# Designing a minibinder for a 3-hydroxybutyryl-CoA dehydratase

The binder covers a mixed surface on 3-hydroxybutyryl-CoA dehydratase from Bacillales. A helix with exposed nonpolar side chains runs beside a phenylalanine-bearing loop and a charged patch of glutamates and arginine.

Target sequence, possibly one domain of the enzyme: MSIIGVAEGKYFDDLQVGDEFGSSVTLTETHLVLGSALLGDFNPVHVNETFVQNGPFQKRIFPGPFTLGVMASSLGNFFAGTAVANTNISGKFLKPVFAGDTVTTRWTIEALTYKEKLKAGFVELVGRCVNQHGNELVESTAVVLVNSKPN

Starting binder, a helical protein of 75 residues: SERVDEYFRLLMRDPRYRRNLYQALQQYDRERLERYASDAREFYERARRAPNAPPGLLDFLLFFMDMVRSILSQR

The predicted pose of the binder on its target:
């Protein structure tokens, strides 16, 4: 978890199609154990070292939703205080994530649609998460409703 | 918030959740358990200094550390 503080987020008016942002974090065994516990996901592939020895990776793997949550944290920080809602998020989980991996998220703004009644706009994003070796771990899409600047 | 606090409260009181977490932690050696508890303590200290840290999250971190400590004391 890389939340250190809250900076003023970007307003809808600050955005352009093609803008990129993201974050990077090194995931530890503690993230895996505590993260699985927070999710209530005790599948032995995540928490049981003996079980995984007979599996395809011989290591515990992070729950897919945990990794998606790590990606989403960069959305929350980028739009801190300016997002109304994250209205959609999706993940295609391509490769396992292990403790010790440094995962890097990059979001790209694909579309901006202003809604006059809401004084806010929909921001459509595509995201990618790669590890320290350049392997793609997750492909993602997201939609965030973001306030325009007050007068 | 009340919803986040209620979520953690329900988890910590659920005997099935407690058993599953205990069994997961029971498999780890002393060095790992001590590291997990130490890292959880660091998270707790940082979170409790935040002005709006959810009390349920703080309670959950303490609960996690207490379970690790209980396992270690029995070995």
């Amino acid at each position: 978890m890389s939340i250190i503080g809250v900076a003023e987020g970007k307003y809808f008016d600050d955005l352009q199609v093609g803008d990129e942002f993201g974050s990077s974090v090194t995931l530890t065994e503690t993230h895996l154990v505590l993260g699985s516990a927070l999710l209530g996901d005790f599948n032995p592939v995540h928490v049981n070292e003996t079980f995984v020895q007979n599996g395809p990776f011989q290591k515990r793997i992070f729950p897919g939703p945990f990794t998606l949550g790590v990606m989403a944290s960069s959305l929350g920080n980028f739009f801190a205080g300016t997002a109304v809602a994250n209205t959609n998020i999706s993940g295609k989980f391509l490769k396992p994530v292990f403790a010790g991996d440094t995962v890097t998220t990059r979001w790209t703004i694909e579309a901006l649609t202003y809604k006059e009644k809401l004084k806010a706009g929909f921001v459509e994003l595509v995201g990618r998460c790669v590890n320290q070796h350049g392997n793609e771990l997750v492909e993602s899409t997201a939609v965030v409703l973001v306030n325009s600047k007050p007068n | 918030s009340e919803r986040v606090d209620e979520y953690f409260r329900l988890l910590m009181r659920d005997p099935r959740y407690r058993r599953n977490l205990y069994q997961a932690l029971q498999q780890y050696d002393r060095e790992r358990l001590e590291r997990y508890a130490s890292d959880a303590r660091e998270f707790y200290e940082r979170a409790r200094r935040a002005p709006n840290a959810p009390p349920g999250l703080l309670d959950f971190l303490l609960f996690f550390m207490d379970m690790v400590r209980s396992i270690l004391s029995q070995r």

All structures and binding changes here are computational predictions, and none is measured. Mutations are always in the binder, and each mutant is compared with the parent sequence, the best design so far.

## Helix 3 beside the target's glutamates

The first mutant changes Arg32 to Ile. The arginine, on binder helix 3, forms salt bridges with the target's Glu29 and Glu49, close to the like charge of target Arg60. Predicted binding is far weaker. No reliable pose emerges, plausibly because isoleucine offers the carboxylates no charge partner.

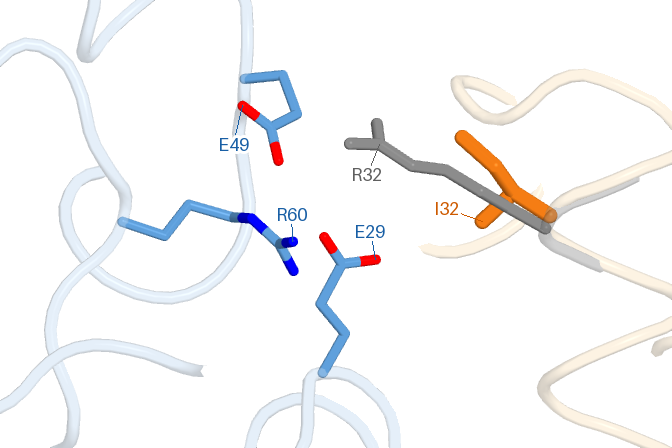
Arg32 to Ile near Glu29, Glu49 and Arg60, with the old side chain gray, the new one orange and target residues blue. These views use one predicted model apiece and draw its polar contacts as dashes; the discussion ignores those that don't recur across predictions.

A turn along the helix, Tyr36 goes to Leu. The tyrosine hydrogen-bonds to the target's Glu29 and lies against Glu29, Thr30 and Val33. This mutant ranks far lower. Leucine still meets Thr30 and Val33 but loses Glu29, and binder Tyr28 loses its hydrogen bond to the backbone of target Val47. Nonpolar contact alone seems insufficient here.

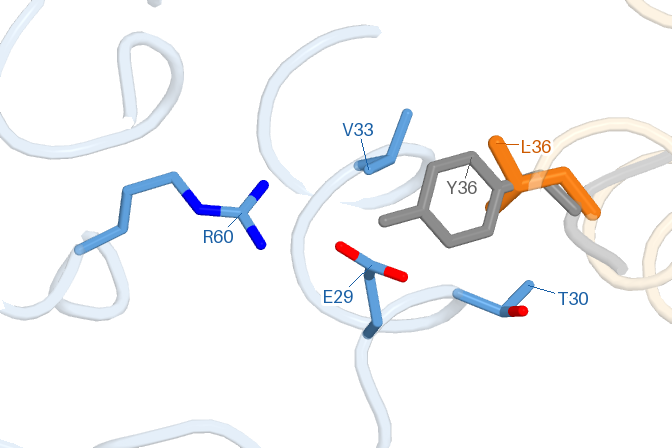
Tyr36 to Leu, with the target's Glu29, Thr30, Val33 and Arg60.

## The face toward the target's Phe42 and Val47

Next come Leu21 to His, Ala24 to His and Arg32 to Lys. On helix 2, Leu21 rests on the target's Phe42 and Ala24 on its Val47, while Arg32 bridges the glutamates. The combination is predicted to be very harmful, and its placement is uncertain. Polar rings may suit these nonpolar contacts poorly, but the mutations cannot be judged separately.

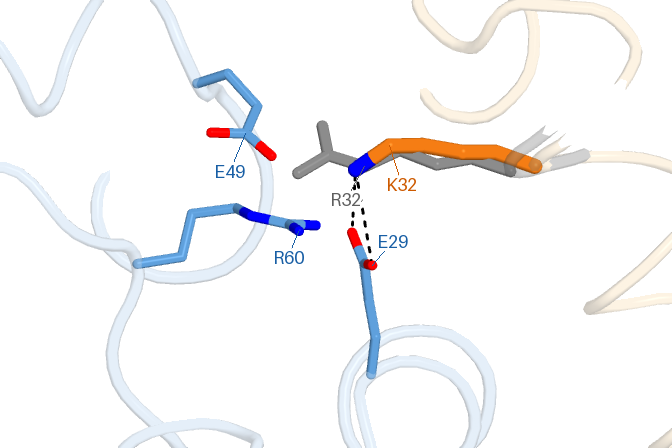
Arg32 to Lys, with the target's Glu29, Glu49 and Arg60.

Ala24 to Val, on its own, enlarges the small side chain touching target Val47. Predicted affinity is about the same, so the parent stays. Valine reaches target Phe42 as well, which suggests spare room but little reward for filling it.

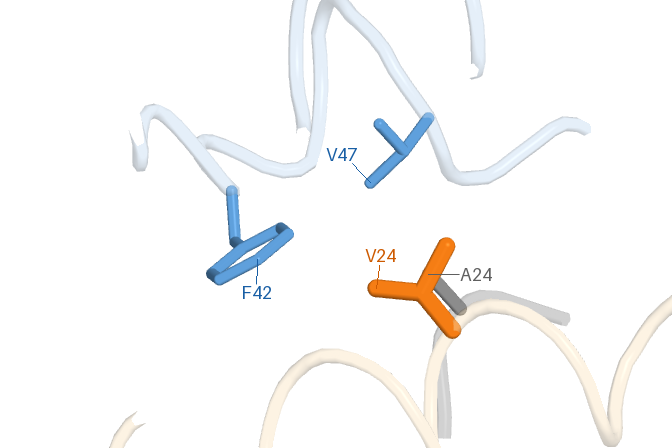
Ala24 to Val, beside the target's Phe42 and Val47.

Another mutant combines Phe8 to Tyr, Asn20 to Val and Arg32 to Asn. Phe8, on helix 1, contacts the target's Leu38, Asn20 contacts its Phe42, and Arg32 pairs with its glutamates. The result is greatly inferior by the score. Tyr8 and Val20 keep those partners, but Asn32 only grazes the glutamates, and binder Ala24 leaves target Val47. The missing salt bridges are a likely cause, though not an isolated one.

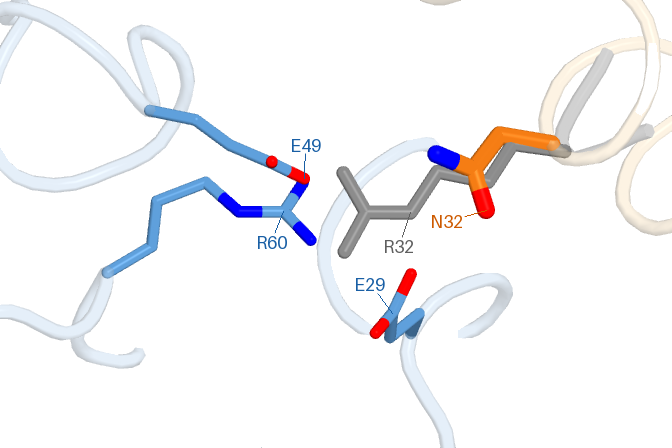
Arg32 to Asn, with the target's Glu29, Glu49 and Arg60.

## The polar side of helix 3

Tyr36 to Glu replaces the ring that covers the target's Thr30 and Val33 and hydrogen-bonds to its Glu29. Predicted affinity is much lower, with no dependable binding geometry. The new carboxylate probably repels Glu29, besides giving up the ring's packing.

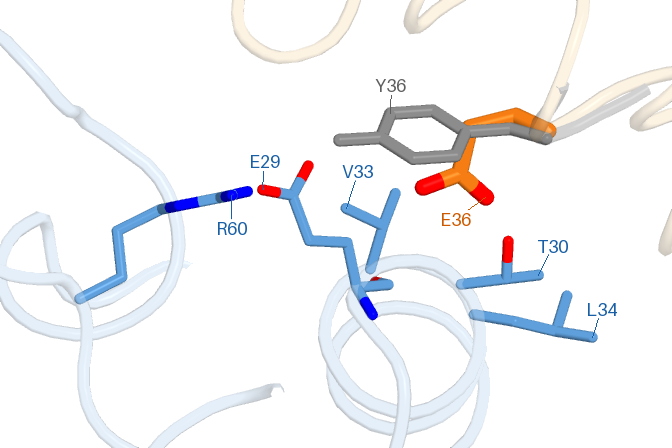
Tyr36 to Glu, laid onto the parent's pose, with the target's Glu29, Thr30, Val33, Leu34 and Arg60.

Arg32 to Lys is now paired with Asp39 to His. Arg32 bridges the target's glutamates, and Asp39 touches and hydrogen-bonds to its Thr30. The pair ranks lower. Lysine keeps the salt bridges and adds packing against Glu49, and histidine keeps the Thr30 contacts, but Leu61 on binder helix 4 loses target Leu34. These contacts do not clearly explain the drop.

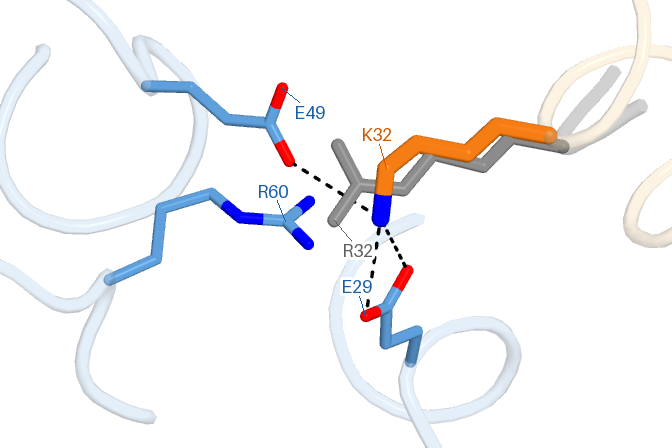
Arg32 to Lys, facing the target's Glu29, Glu49 and Arg60.

With Arg32 to Tyr, an aromatic ring replaces the partner of target Glu29 and Glu49. Predicted binding is much weaker, and the binder finds no convincing position. Tyrosine can donate a hydrogen bond, but that apparently cannot stand in for a positive charge.

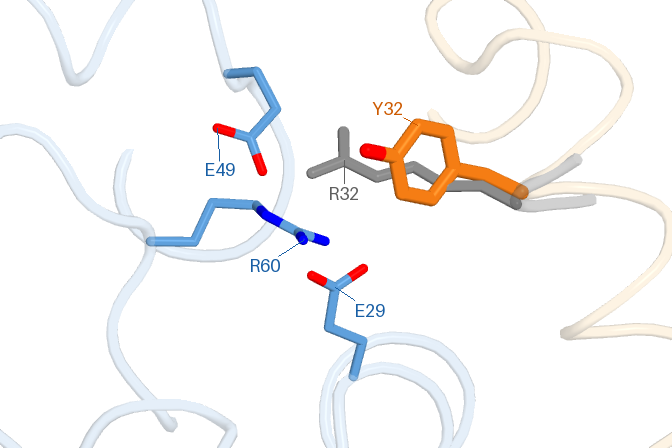
Arg32 to Tyr, with the target's Glu29, Glu49 and Arg60.

The next mutant joins Asn20 to Gln with Arg32 to Lys. Asn20 lies against the target's Phe42, and Arg32 against its glutamates. Predicted binding is stronger, and this becomes the parent sequence. Gln20 stays on Phe42, Lys32 keeps the salt bridges while packing against Glu49, and binder Pro51 gains contact with target Ile3. Neither mutation earns the credit alone, but lysine evidently can serve at 32. That casts suspicion on the histidines that accompanied it earlier.

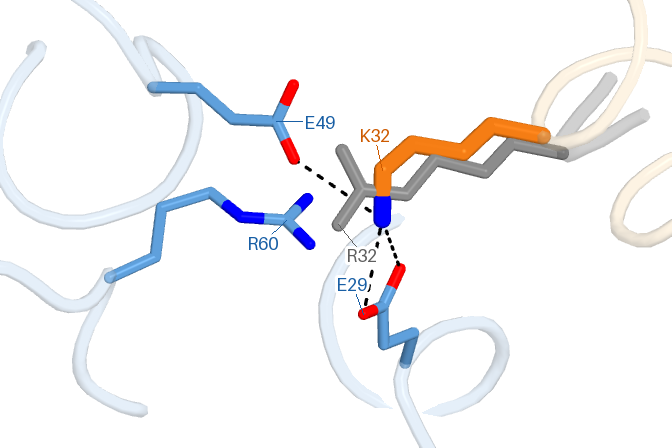
Arg32 to Lys, among the target's Glu29, Glu49 and Arg60.

## Around the target's Glu49 and Arg60

Gln27 to Gly removes a helix 2 side chain. The glutamine hydrogen-bonds to the backbone of target Val47 and Glu49 and leans on target Asn48. The mutation is predicted to be helpful and is carried forward. Glycine merely brushes Glu49, while binder Pro51 and Leu61 lose target Ile3 and Leu34, respectively. Lost contacts do not explain a gain. Perhaps the glutamine's bonds did not repay the cost of immobilizing it and stripping away its water.

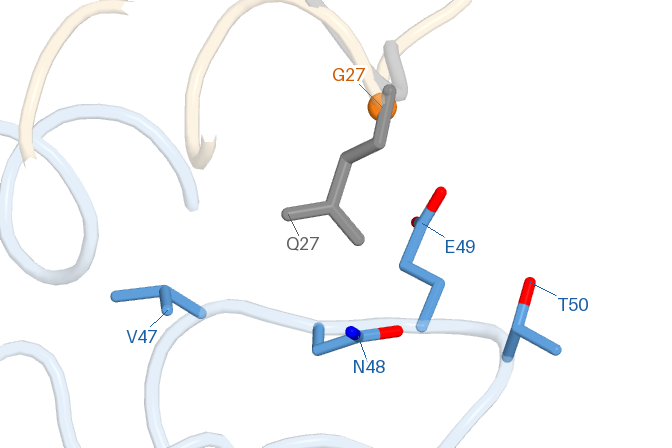
Gln27 to Gly, with the target's Val47, Asn48, Glu49 and Thr50.

Leu21 to Met and Tyr36 to Phe come together. Leu21 sits on the target's Phe42, and Tyr36, in this parent, hydrogen-bonds to target Arg60 as well as Glu29. The mutant is far inferior by the score. Methionine adds contact with target Ala37, and phenylalanine keeps the ring's packing without its hydrogen bonds. Binder Tyr28 loses its bond to the target's Val47 backbone, and both Tyr28 and Lys32 stop packing against target Glu49. Either mutation could be responsible.

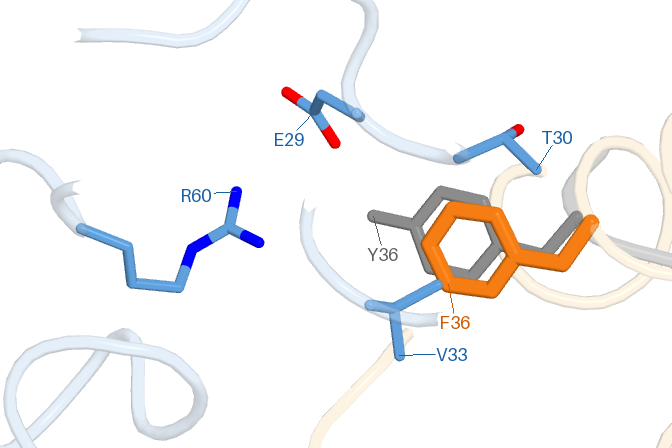
Tyr36 to Phe, with the target's Glu29, Thr30, Val33 and Arg60.

Tyr36 to Phe alone removes just the hydroxyl that bonds to target Glu29 and Arg60. Predicted affinity is again far lower. The ring packs as before, and the same losses appear at binder Tyr28 and Lys32, so Met21 is not needed to explain the previous result. The hydroxyl seems to organize the neighboring contacts, which also fits the leucine mutant.

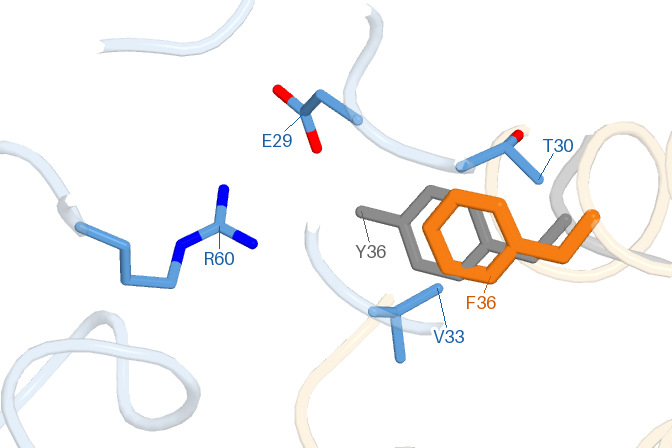
Tyr36 to Phe as a single mutation, beside the target's Glu29, Thr30, Val33 and Arg60.

## Along the target's helix and adjoining loop

Leu11 to Pro alters a helix 1 residue that only skims the target's Ala37 and Leu38. It is predicted to be harmless, with no clear gain, and is not kept. Proline makes no lasting target contact, suggesting that the leucine contributes little to the interface. Proline usually strains a helix, so this is no assurance about folding.

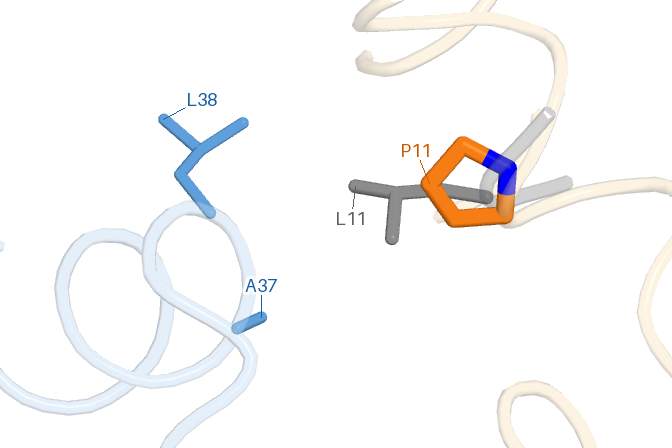
Leu11 to Pro, near the target's Ala37 and Leu38.

Ala24 to Val returns in the current parent, where alanine still touches target Val47. The ranking is essentially unchanged, and alanine stays. Valine again adds target Phe42, so in both backgrounds the extra contact appears to buy nothing.

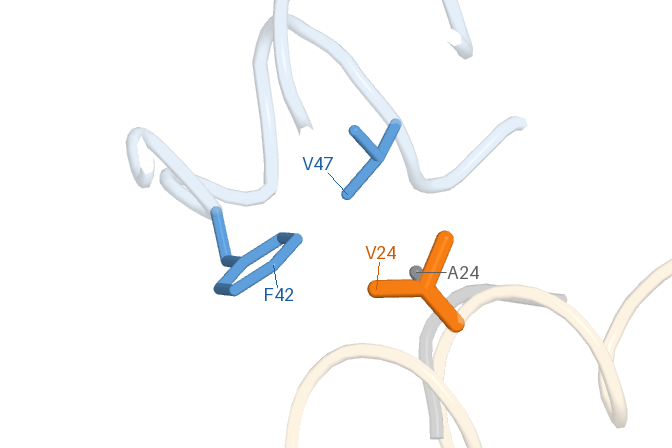
Ala24 to Val, with the target's Phe42 and Val47.

Leu25 to Ile is combined with Asp39 to Asn. Leu25, on helix 2, hardly reaches the target's Val33, while Asp39 hydrogen-bonds to its Thr30. Together they rank much lower. Both new residues keep the old contacts, binder Ala24 gains target Phe42, and binder Phe60 loses target Ala37. Such modest shifts leave the large drop unexplained. Isoleucine's branching might disturb the binder's own packing, or the aspartate's charge might matter.

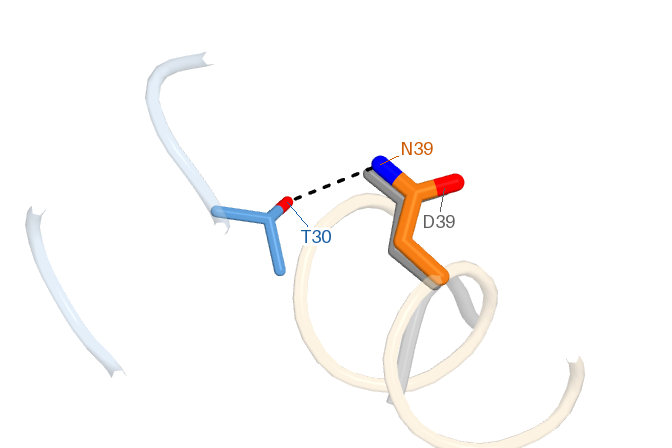
Asp39 to Asn, beside the target's Thr30.

Val4 to Met, Ala40 to Thr and Ala50 to Lys form the next mutant. Val4 on helix 1 and Ala50 in a loop have no persistent target contact, and Ala40 on helix 3 lightly touches target Leu34. Predicted affinity is higher, and all three are kept. Met4 and Lys50 still make no stable contact, Thr40 grazes target Thr30 and Leu34, and binder Leu61 regains Leu34. A subtle repositioning of the helices could be the reason, but no single mutation can be credited.

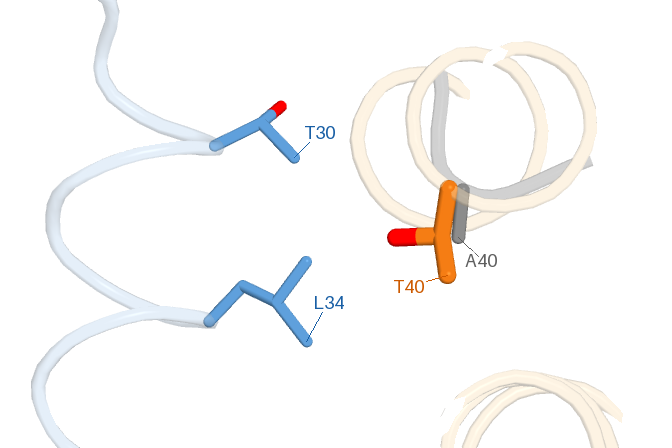
Ala40 to Thr, with the target's Thr30 and Leu34.

## What this target wants

That last mutant is the best overall. It ranks far higher than the start, has a confidently predicted interface, and carries Met4, Gln20, Gly27, Lys32, Thr40 and Lys50.

Final binder: SERMDEYFRLLMRDPRYRRQLYQALQGYDREKLERYASDTREFYERARRKPNAPPGLLDFLLFFMDMVRSILSQR

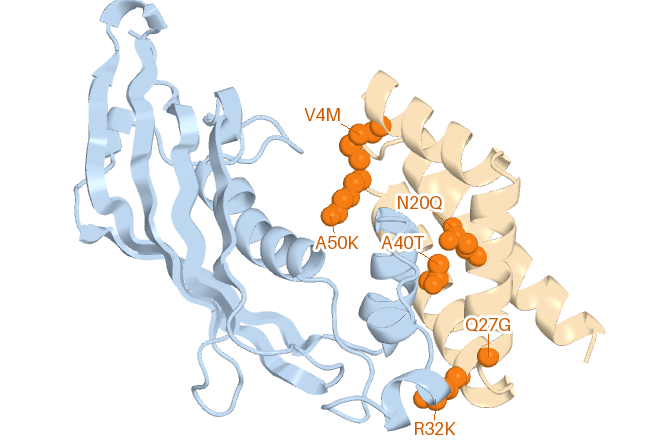
The final complex, with the target pale blue, the binder pale orange and the side chains that differ from the start as orange spheres.

The predictions most clearly favor a long, positively charged side chain at binder position 32, lysine or arginine, between the target's Glu29 and Glu49. They also favor tyrosine at 36, its ring over target Thr30 and Val33 and its hydroxyl bonded to Glu29. Nearby, binder Tyr28 hydrogen-bonds to the target's Val47 backbone and Arg60.

Nonpolar packing supports this polar center. Binder Phe8, Phe43, Phe60, Leu61 and Phe64 cover the target helix from Thr30 to Leu38, while binder Tyr17, Gln20 and Leu21 meet target Phe42. Binder Tyr7 and Tyr17 bond to the backbone of target Leu38 and Ala37, respectively. These contacts persist, although none is tested in isolation. Alanine or valine suits binder position 24, and glycine is preferred to glutamine at 27.

The predictions argue against an uncharged residue at 32, and against removing the hydroxyl or adding an acid at 36. More tentatively, they favor keeping Leu25 and Asp39 and avoiding histidine at 21 and 24, since those positions receive these changes only in combinations that rank lower.